The target is a PaaI family thioesterase from Negativicutes.

Target sequence: MKEQEQTQSKPGFPPSNLPRDPETGYFLDIPARIREIYKHNCFMSDFFHINIDEIYCGGAQVSLHIEHNKHANHRNVTHGGVLTALADSVLGVTGASVGEAVVTASFAMDFISNVSMDGTVRMISNIKHHGRSTMVIVGEMYDDKNRLLATMMASMVNVDKIEGIPRSW

Starting binder: MKPFAEMTEAEQRQVVIAALRAMLRELEGWLEAVADDNSARGRLIRRALHNSMRRIRRVLRPLES

This is the structural model for those sequences.
Amino acid sequence: MKEQEQTQSKPGFPPSNLPRDPETGYFLDIPARIREIYKHNCFMSDFFHINIDEIYCGGAQVSLHIEHNKHANHRNVTHGGVLTALADSVLGVTGASVGEAVVTASFAMDFISNVSMDGTVRMISNIKHHGRSTMVIVGEMYDDKNRLLATMMASMVNVDKIEGIPRSW
Amino acid sequence: MKPFAEMTEAEQRQVVIAALRAMLRELEGWLEAVADDNSARGRLIRRALHNSMRRIRRVLRPLES
């Protein structure tokens, strides 16, 4: 494992002034810390305006508002990129919710209906297994009429611990 | 920057391209951070990073052409 002196910082987590429990060292408001981390991570911040709607222990909801596309092609290649960003966002936040920085080892997404991606699309996640080195996360994607658009299962690898966020809370 | 929903289709395409490229750069940073870890864990992490980068490149390539 590399020592820190080879980079000014690891890929990781900004310093924080948020309050901590003096006995445990854990952040008192864990959702606030996770929002702080993702404010400074590039894949969620200024590129998409992906909202982190809810954070709970072992799960999350993220969303993105997509305008009605008057020139819509149901096979729009930009939608594939949007889906990728939503999925990676919810998976990252979900890992963080239990103190893990994660990378996706594999995932599958099954689209349940071919509905237009307009309005707000949201992705909801839950952890199914939290091992020492790996994690299994499942997810569901909905439109703003609460129609199920897709389901997802992902296998993650735990690449680092997130300081100050416990396994459960 | 204006909300993604208020962008034209061309603007949305460029934002998606930029975001996918930024995601790749972040994964490359992790790959560098674990480059010298020759343990079973290090190999597992690198394999996951390469799988993620391949998936993202597969989405990105049609957008760039």

All structures and binding outcomes here are computed predictions, not measurements.

## Design 1

Is the binder mutation W30L expected to enhance or reduce affinity?

Result: Expected to reduce it, so the starting binder remains the incumbent, the best design so far. On the binder's first helix, W30 lies against target P11, A101, V159 and D160, whereas leucine only grazes target V103. The smaller side chain probably cannot span this patch.

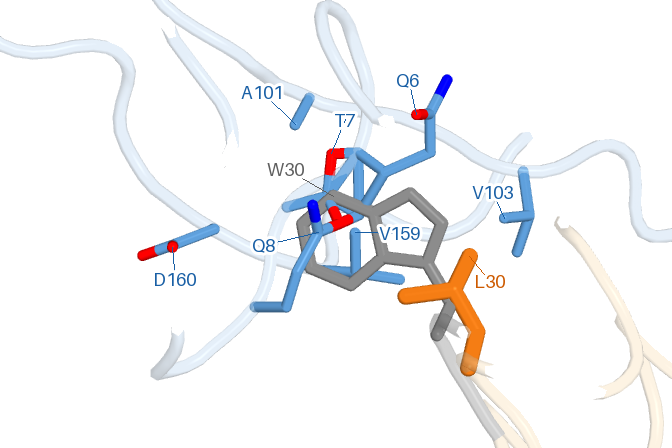
W30L is shown with the old side chain in gray, the new one in orange, and target residues including A101, V103, V159 and D160 in blue. These views use one predicted model apiece and draw its polar contacts as dashes; the text counts only contacts that most of the models share.

## Design 2

In what direction, if any, would V15T, W30Y, D36E and S52L move predicted binding?

Result: Sharply downward, and the incumbent stays. The mutations alter two nonpolar contacts, at binder V15 and W30, and replace S52, which hydrogen-bonds to the target's T104 backbone. The variant cannot be placed reliably, leaving the cause unresolved.

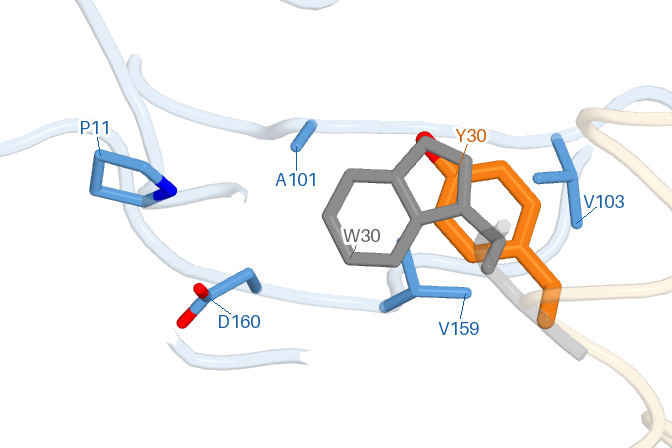
W30Y is shown near target P11, A101, V159 and D160.

## Design 3

Is the modelled effect of A5G and L27D on affinity positive, negative or null?

Result: Positive, and both carry forward. Binder loop position 5 loosens against target H65, I66 and E67, as does first-helix position 27 against target V103. Meanwhile, binder A22 reaches target F43, M23 reaches target D88, and R55 hydrogen-bonds to the target's T104 backbone. The pair may let the helices settle differently.

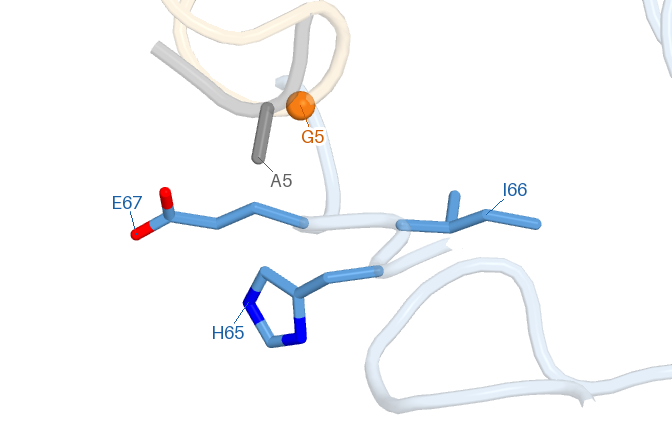
A5G is shown beside target H65, I66 and E67.

## Design 4

Should we expect V15L to boost binding?

Result: No, expect about the same, so the incumbent holds. On the first helix, valine contacts target F47 and F48, while leucine keeps only F47. The extra bulk seems to add nothing.

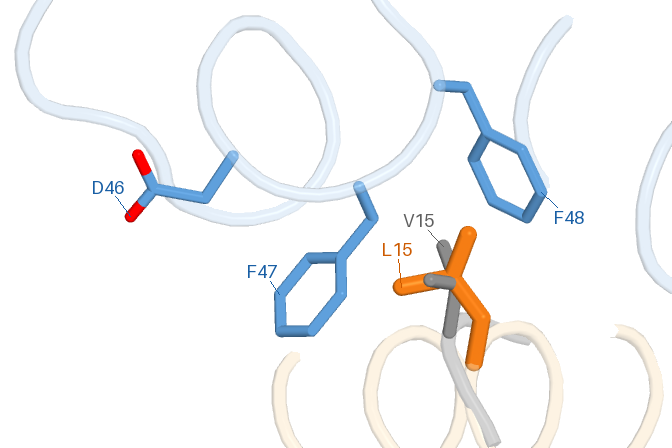
V15L is shown with target D46, F47 and F48.

## Design 5

Is E32D expected to strengthen or weaken binding?

Result: Expected to do neither, and it is not kept. Binder E32, on the first helix, has no stable target partner, and aspartate merely brushes target S9. Shortening a peripheral side chain while keeping its charge plausibly matters little.

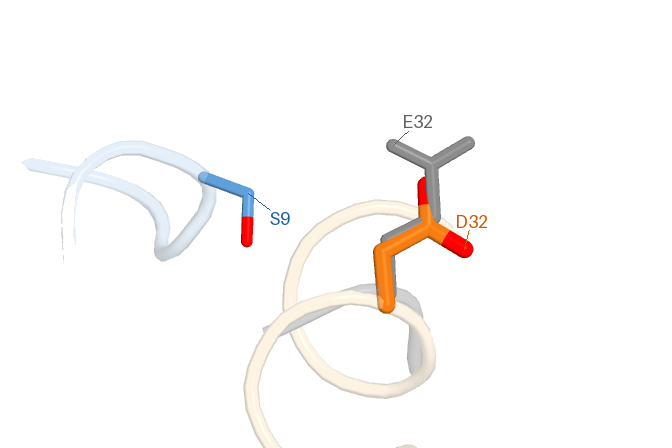
E32D is shown near target S9.

## Design 6

Which way, if at all, would E26Y shift predicted binding?

Result: Upward, making this the incumbent. Glutamate at this first-helix position only skims target P11 and F43, while tyrosine rests against P11. Aromatic rings pair well with proline, which may explain the gain. Binder F4 also regains contact with target L64.

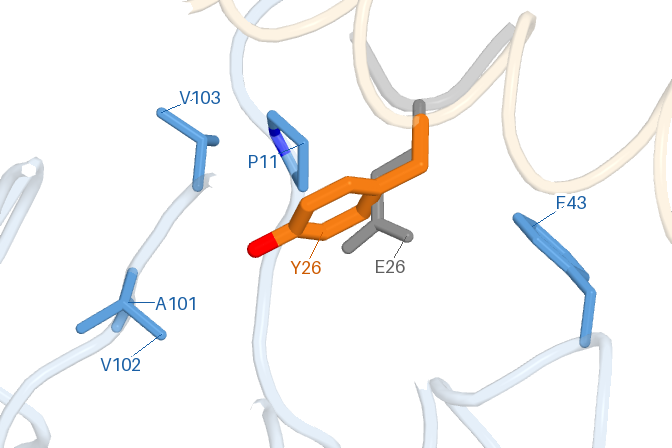
E26Y is shown with target P11, F43 and V103.

## Design 7

Is the computed effect of P62D on affinity positive, negative or null?

Result: Negative, so proline stays. Near the end of the second helix, binder P62 sits against target V77, a contact that aspartate nearly loses. A charged group is probably a poor partner for valine. Binder F4 also parts from target L64.

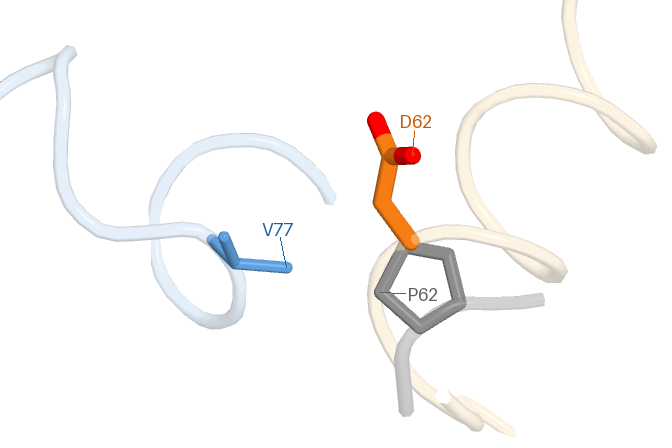
P62D is shown beside target V77.

## Design 8

Should we expect V15A, A18G, R25A and L63V to boost binding?

Result: Yes, a boost is predicted, and all four carry forward. Binder A15 retains target F47 and F48, V63 retains target V77, G18 eases off target F47, and position 25 still has no steady partner. Binder L20 gains target G81, and V59 gains target G80 and T84, although R55 loses its bond to the target backbone. Smaller side chains may collectively allow a closer fit.

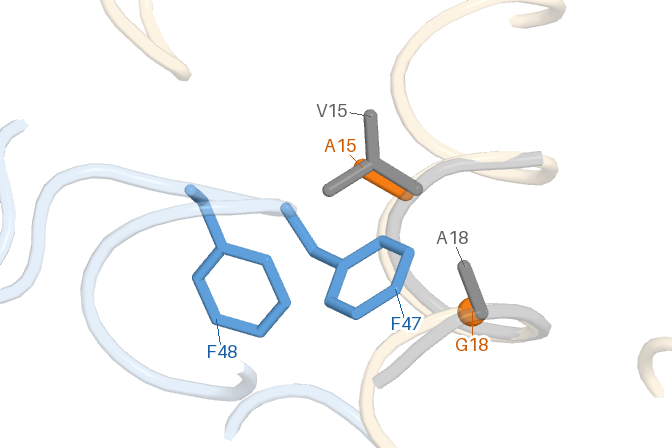
V15A and A18G are shown with target F47 and F48.

## Design 9

Are V16F, A33L, V59F and V63F expected to enhance or reduce affinity?

Result: Expected to reduce it greatly, and none is kept. Binder F16 still meets target F48 and G81, and L33 adds target Q8, but F59 loses target G80 and F63 loses target V77. Binder N51's hydrogen bond to the target's A105 backbone also goes. Three new rings may wedge the surfaces apart.

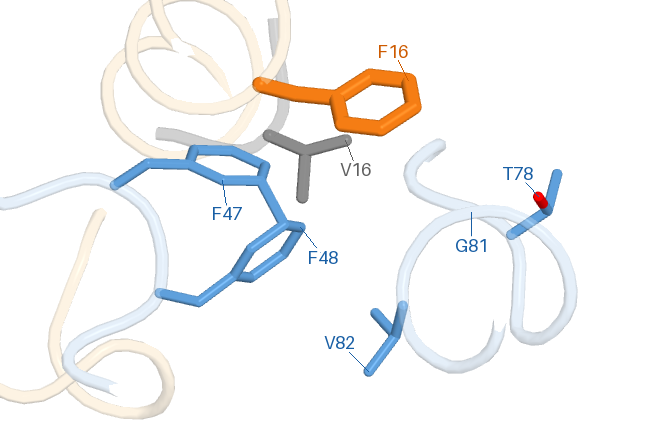
V16F is shown with target F48, T78, G81 and V82.

## Design 10

In what direction, if any, would A15V and M23L move modelled binding?

Result: Far downward, so the incumbent stands. Binder position 15 keeps its partners, but position 23, also on the first helix, loses target T84 while retaining F43 and D88. Binder V59 loses target T84 too. Branched leucine may fit less well than flexible methionine, though the restored valine could contribute.

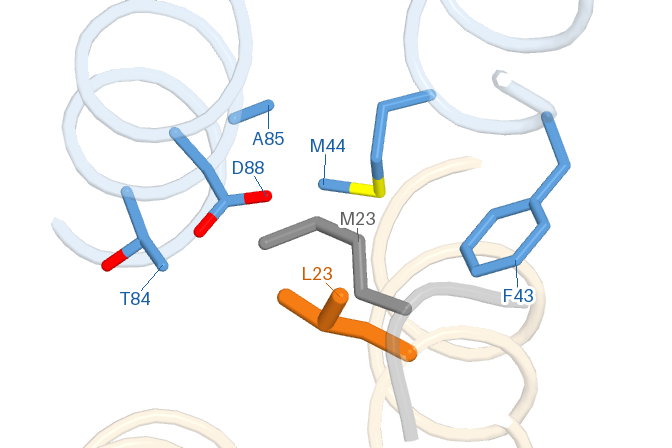
M23L is shown with target F43, T84, A85 and D88.

## Design 11

Is the predicted effect of A19G and R41N on affinity positive, negative or null?

Result: Roughly null, and neither is kept. Glycine has less contact with target F47 and F48. On the second helix, position 41 trades a hydrogen bond to the target's V159 backbone for one to target S133. New hydrogen bonds from binder K2 and R55 may offset the losses.

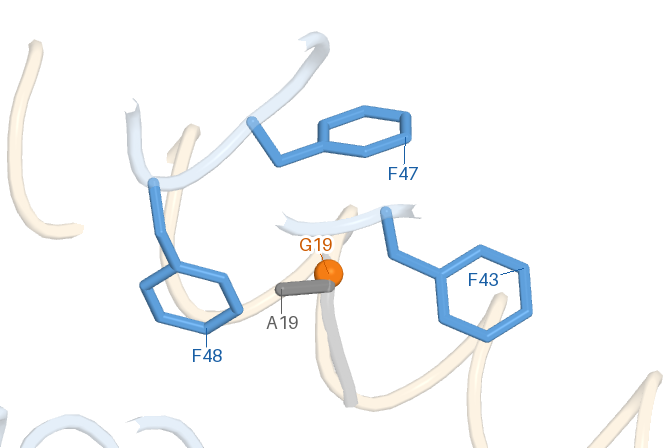
A19G is shown with target F43, F47 and F48.

## Design 12

Should we expect V16T, A33R, R41H and R43Q to boost binding?

Result: No, expect a decline, leaving the incumbent in place. Binder R33 gains a salt bridge to target D160, H41 bonds to the target's N158 backbone, and Q43 has no steady partner. Binder T16 keeps target F48 and G81 but brings a hydroxyl into a largely nonpolar site, one possible cost.

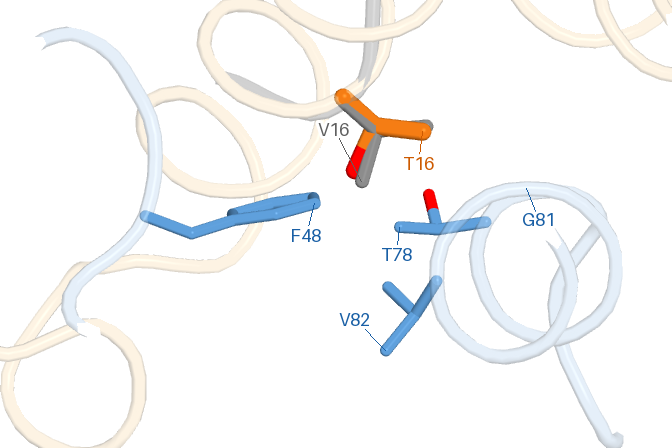
V16T is shown with target F48, T78, G81 and V82.

## Design 13

Are R41S and V63W expected to strengthen or weaken binding?

Result: Expected to weaken it greatly, so both are dropped. Serine loses the hydrogen bond to the target's V159 backbone. Tryptophan touches target V77 and T78, but binder L20, M23 and V59 lose target G81, T84 and G80, respectively. Its bulk may lift the binder off that target helix.

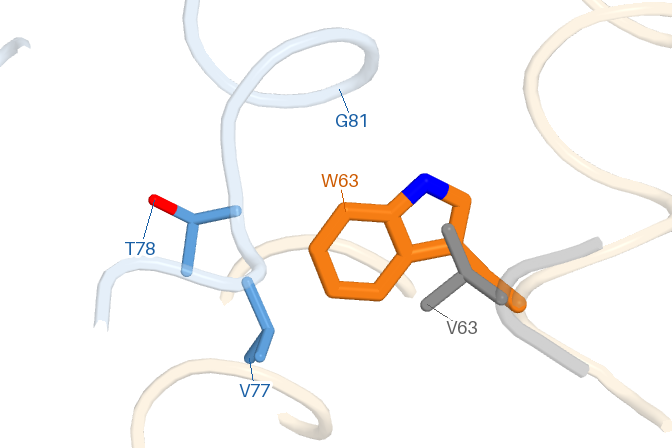
V63W is shown with target V77, T78 and G81.

## Design 14

Which way, if at all, would D36N and V63A shift predicted binding?

Result: It stays about level, and the incumbent is unchanged. Binder loop position 36 has no steady target contact in either form. Alanine at 63 only just reaches target V77, so a lighter contact there seems tolerable.

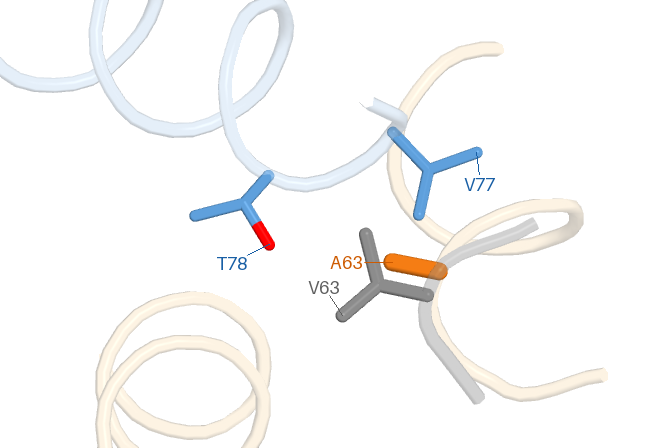
V63A is shown beside target V77 and T78.

## Design 15

Is the modelled effect of A33R on affinity positive, negative or null?

Result: Essentially null, so alanine stays. Late in the first helix, binder A33 contacts target K10, which arginine only brushes. The salt bridge of design 12 does not appear, and that design's decline probably involves its other mutations.

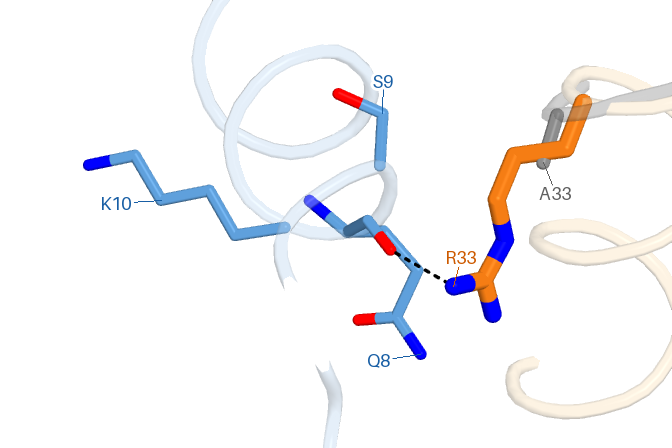
A33R is shown with target Q8, S9 and K10.

## Design 16

Should we expect V16N, A35L, I45Q and L49V to boost binding?

Result: No, expect a steep decline, and none is adopted. In the incumbent, V16 meets target F48 and G81, I45 meets target V159, and L49 meets target V103, while loop residue A35 has no steady partner. The variant has no trustworthy placement, but making two hydrophobic contacts polar and shortening a third plausibly undermines the interface.

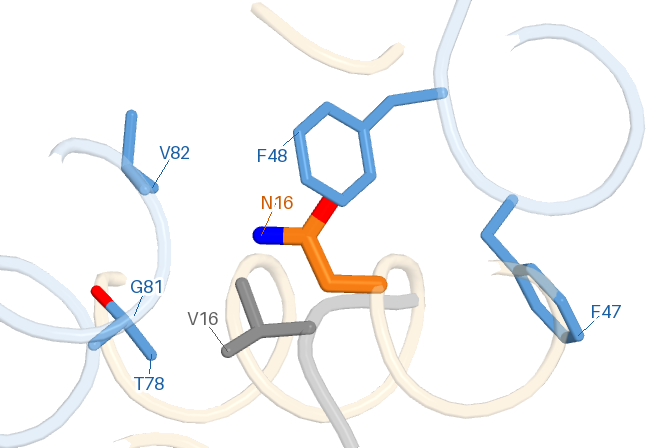
V16N, overlaid on the incumbent's pose, is shown with target F48, T78 and G81.

## Design 17

Are D36N and I56L expected to enhance or reduce affinity?

Result: Expected to enhance it, and both join the incumbent. Binder N36 still lacks a partner, while second-helix position 56 now lightly touches target T84 and D88. Binder M23 exchanges target T84 for A85. Given design 14, I56L is the likelier contributor, but it is not tested alone, and these small shifts do not clearly explain the gain.

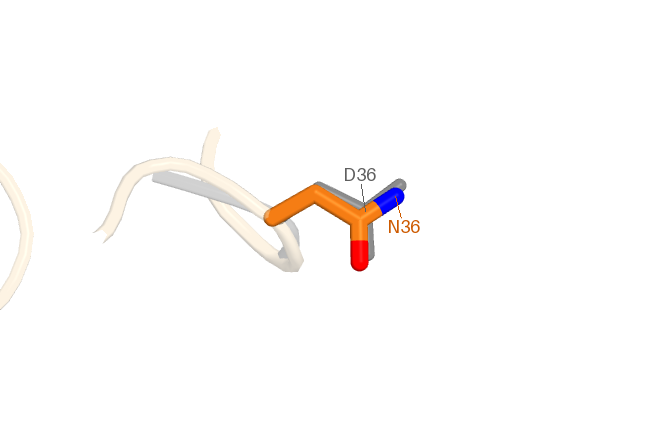
D36N is shown with no target residue close enough to draw.

## Design 18

In what direction, if any, would A22E and M23N move predicted binding?

Result: Downward, so the incumbent holds. Binder E22 settles against target C42 and F47, while N23 keeps target F43 and hydrogen-bonds to target D88 but loses A85. The new bond may not repay the cost of burying polar groups beside aromatic rings.

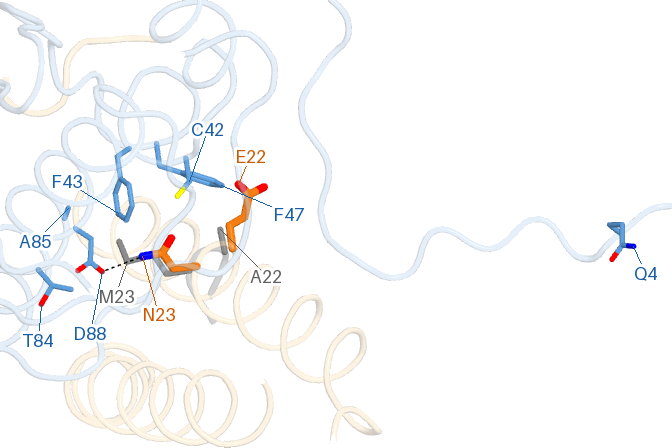
M23N and A22E are shown with target C42, F43, F47, A85 and D88.

## The final binder

Design 17 is the best overall and is predicted to bind far better than the start. It carries A5G, V15A, A18G, R25A, E26Y, L27D, D36N, I56L and L63V.

Final sequence: MKPFGEMTEAEQRQAVIGALRAMLAYDEGWLEAVANDNSARGRLIRRALHNSMRRLRRVLRPVES

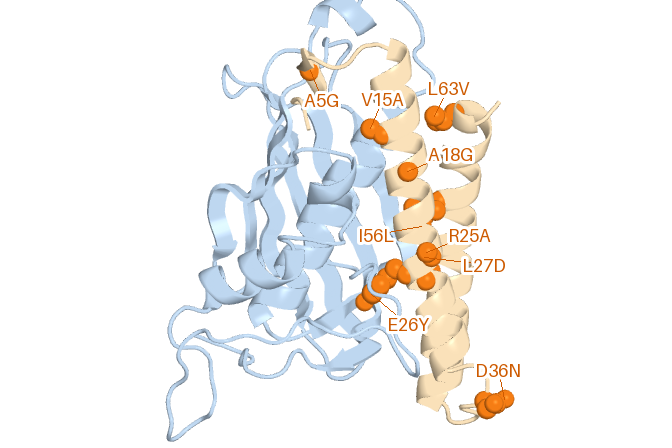
The whole final complex shows the target in pale blue, the binder in pale orange, and side chains that differ from the start as orange spheres.

## What this target wants

The predictions favor a nonpolar face, with binder M1, F4, V16, A19 and M23 covering the region around target F43, F47 and F48. They also favor aromatic rings near target P11: Y26 and W30 on the binder are each supported by a single mutation.

On the second helix, the favored design sets hydrophobic L44, I45, A48 and L49 against the target strands bearing V103, A105, V157 and V159. Binder R41 and N51 hydrogen-bond to the target backbone, and R55 forms a salt bridge with target D88. Compact V59 and V63 fit against target G80 and V77, respectively.

The predictions argue against leucine at binder position 30 and aspartate at 62. Less certainly, because the mutations come in groups, they favor small residues at 5, 15 and 18 and methionine at 23, and they disfavor polar residues at 16 and 45 and large rings at 16, 59 and 63.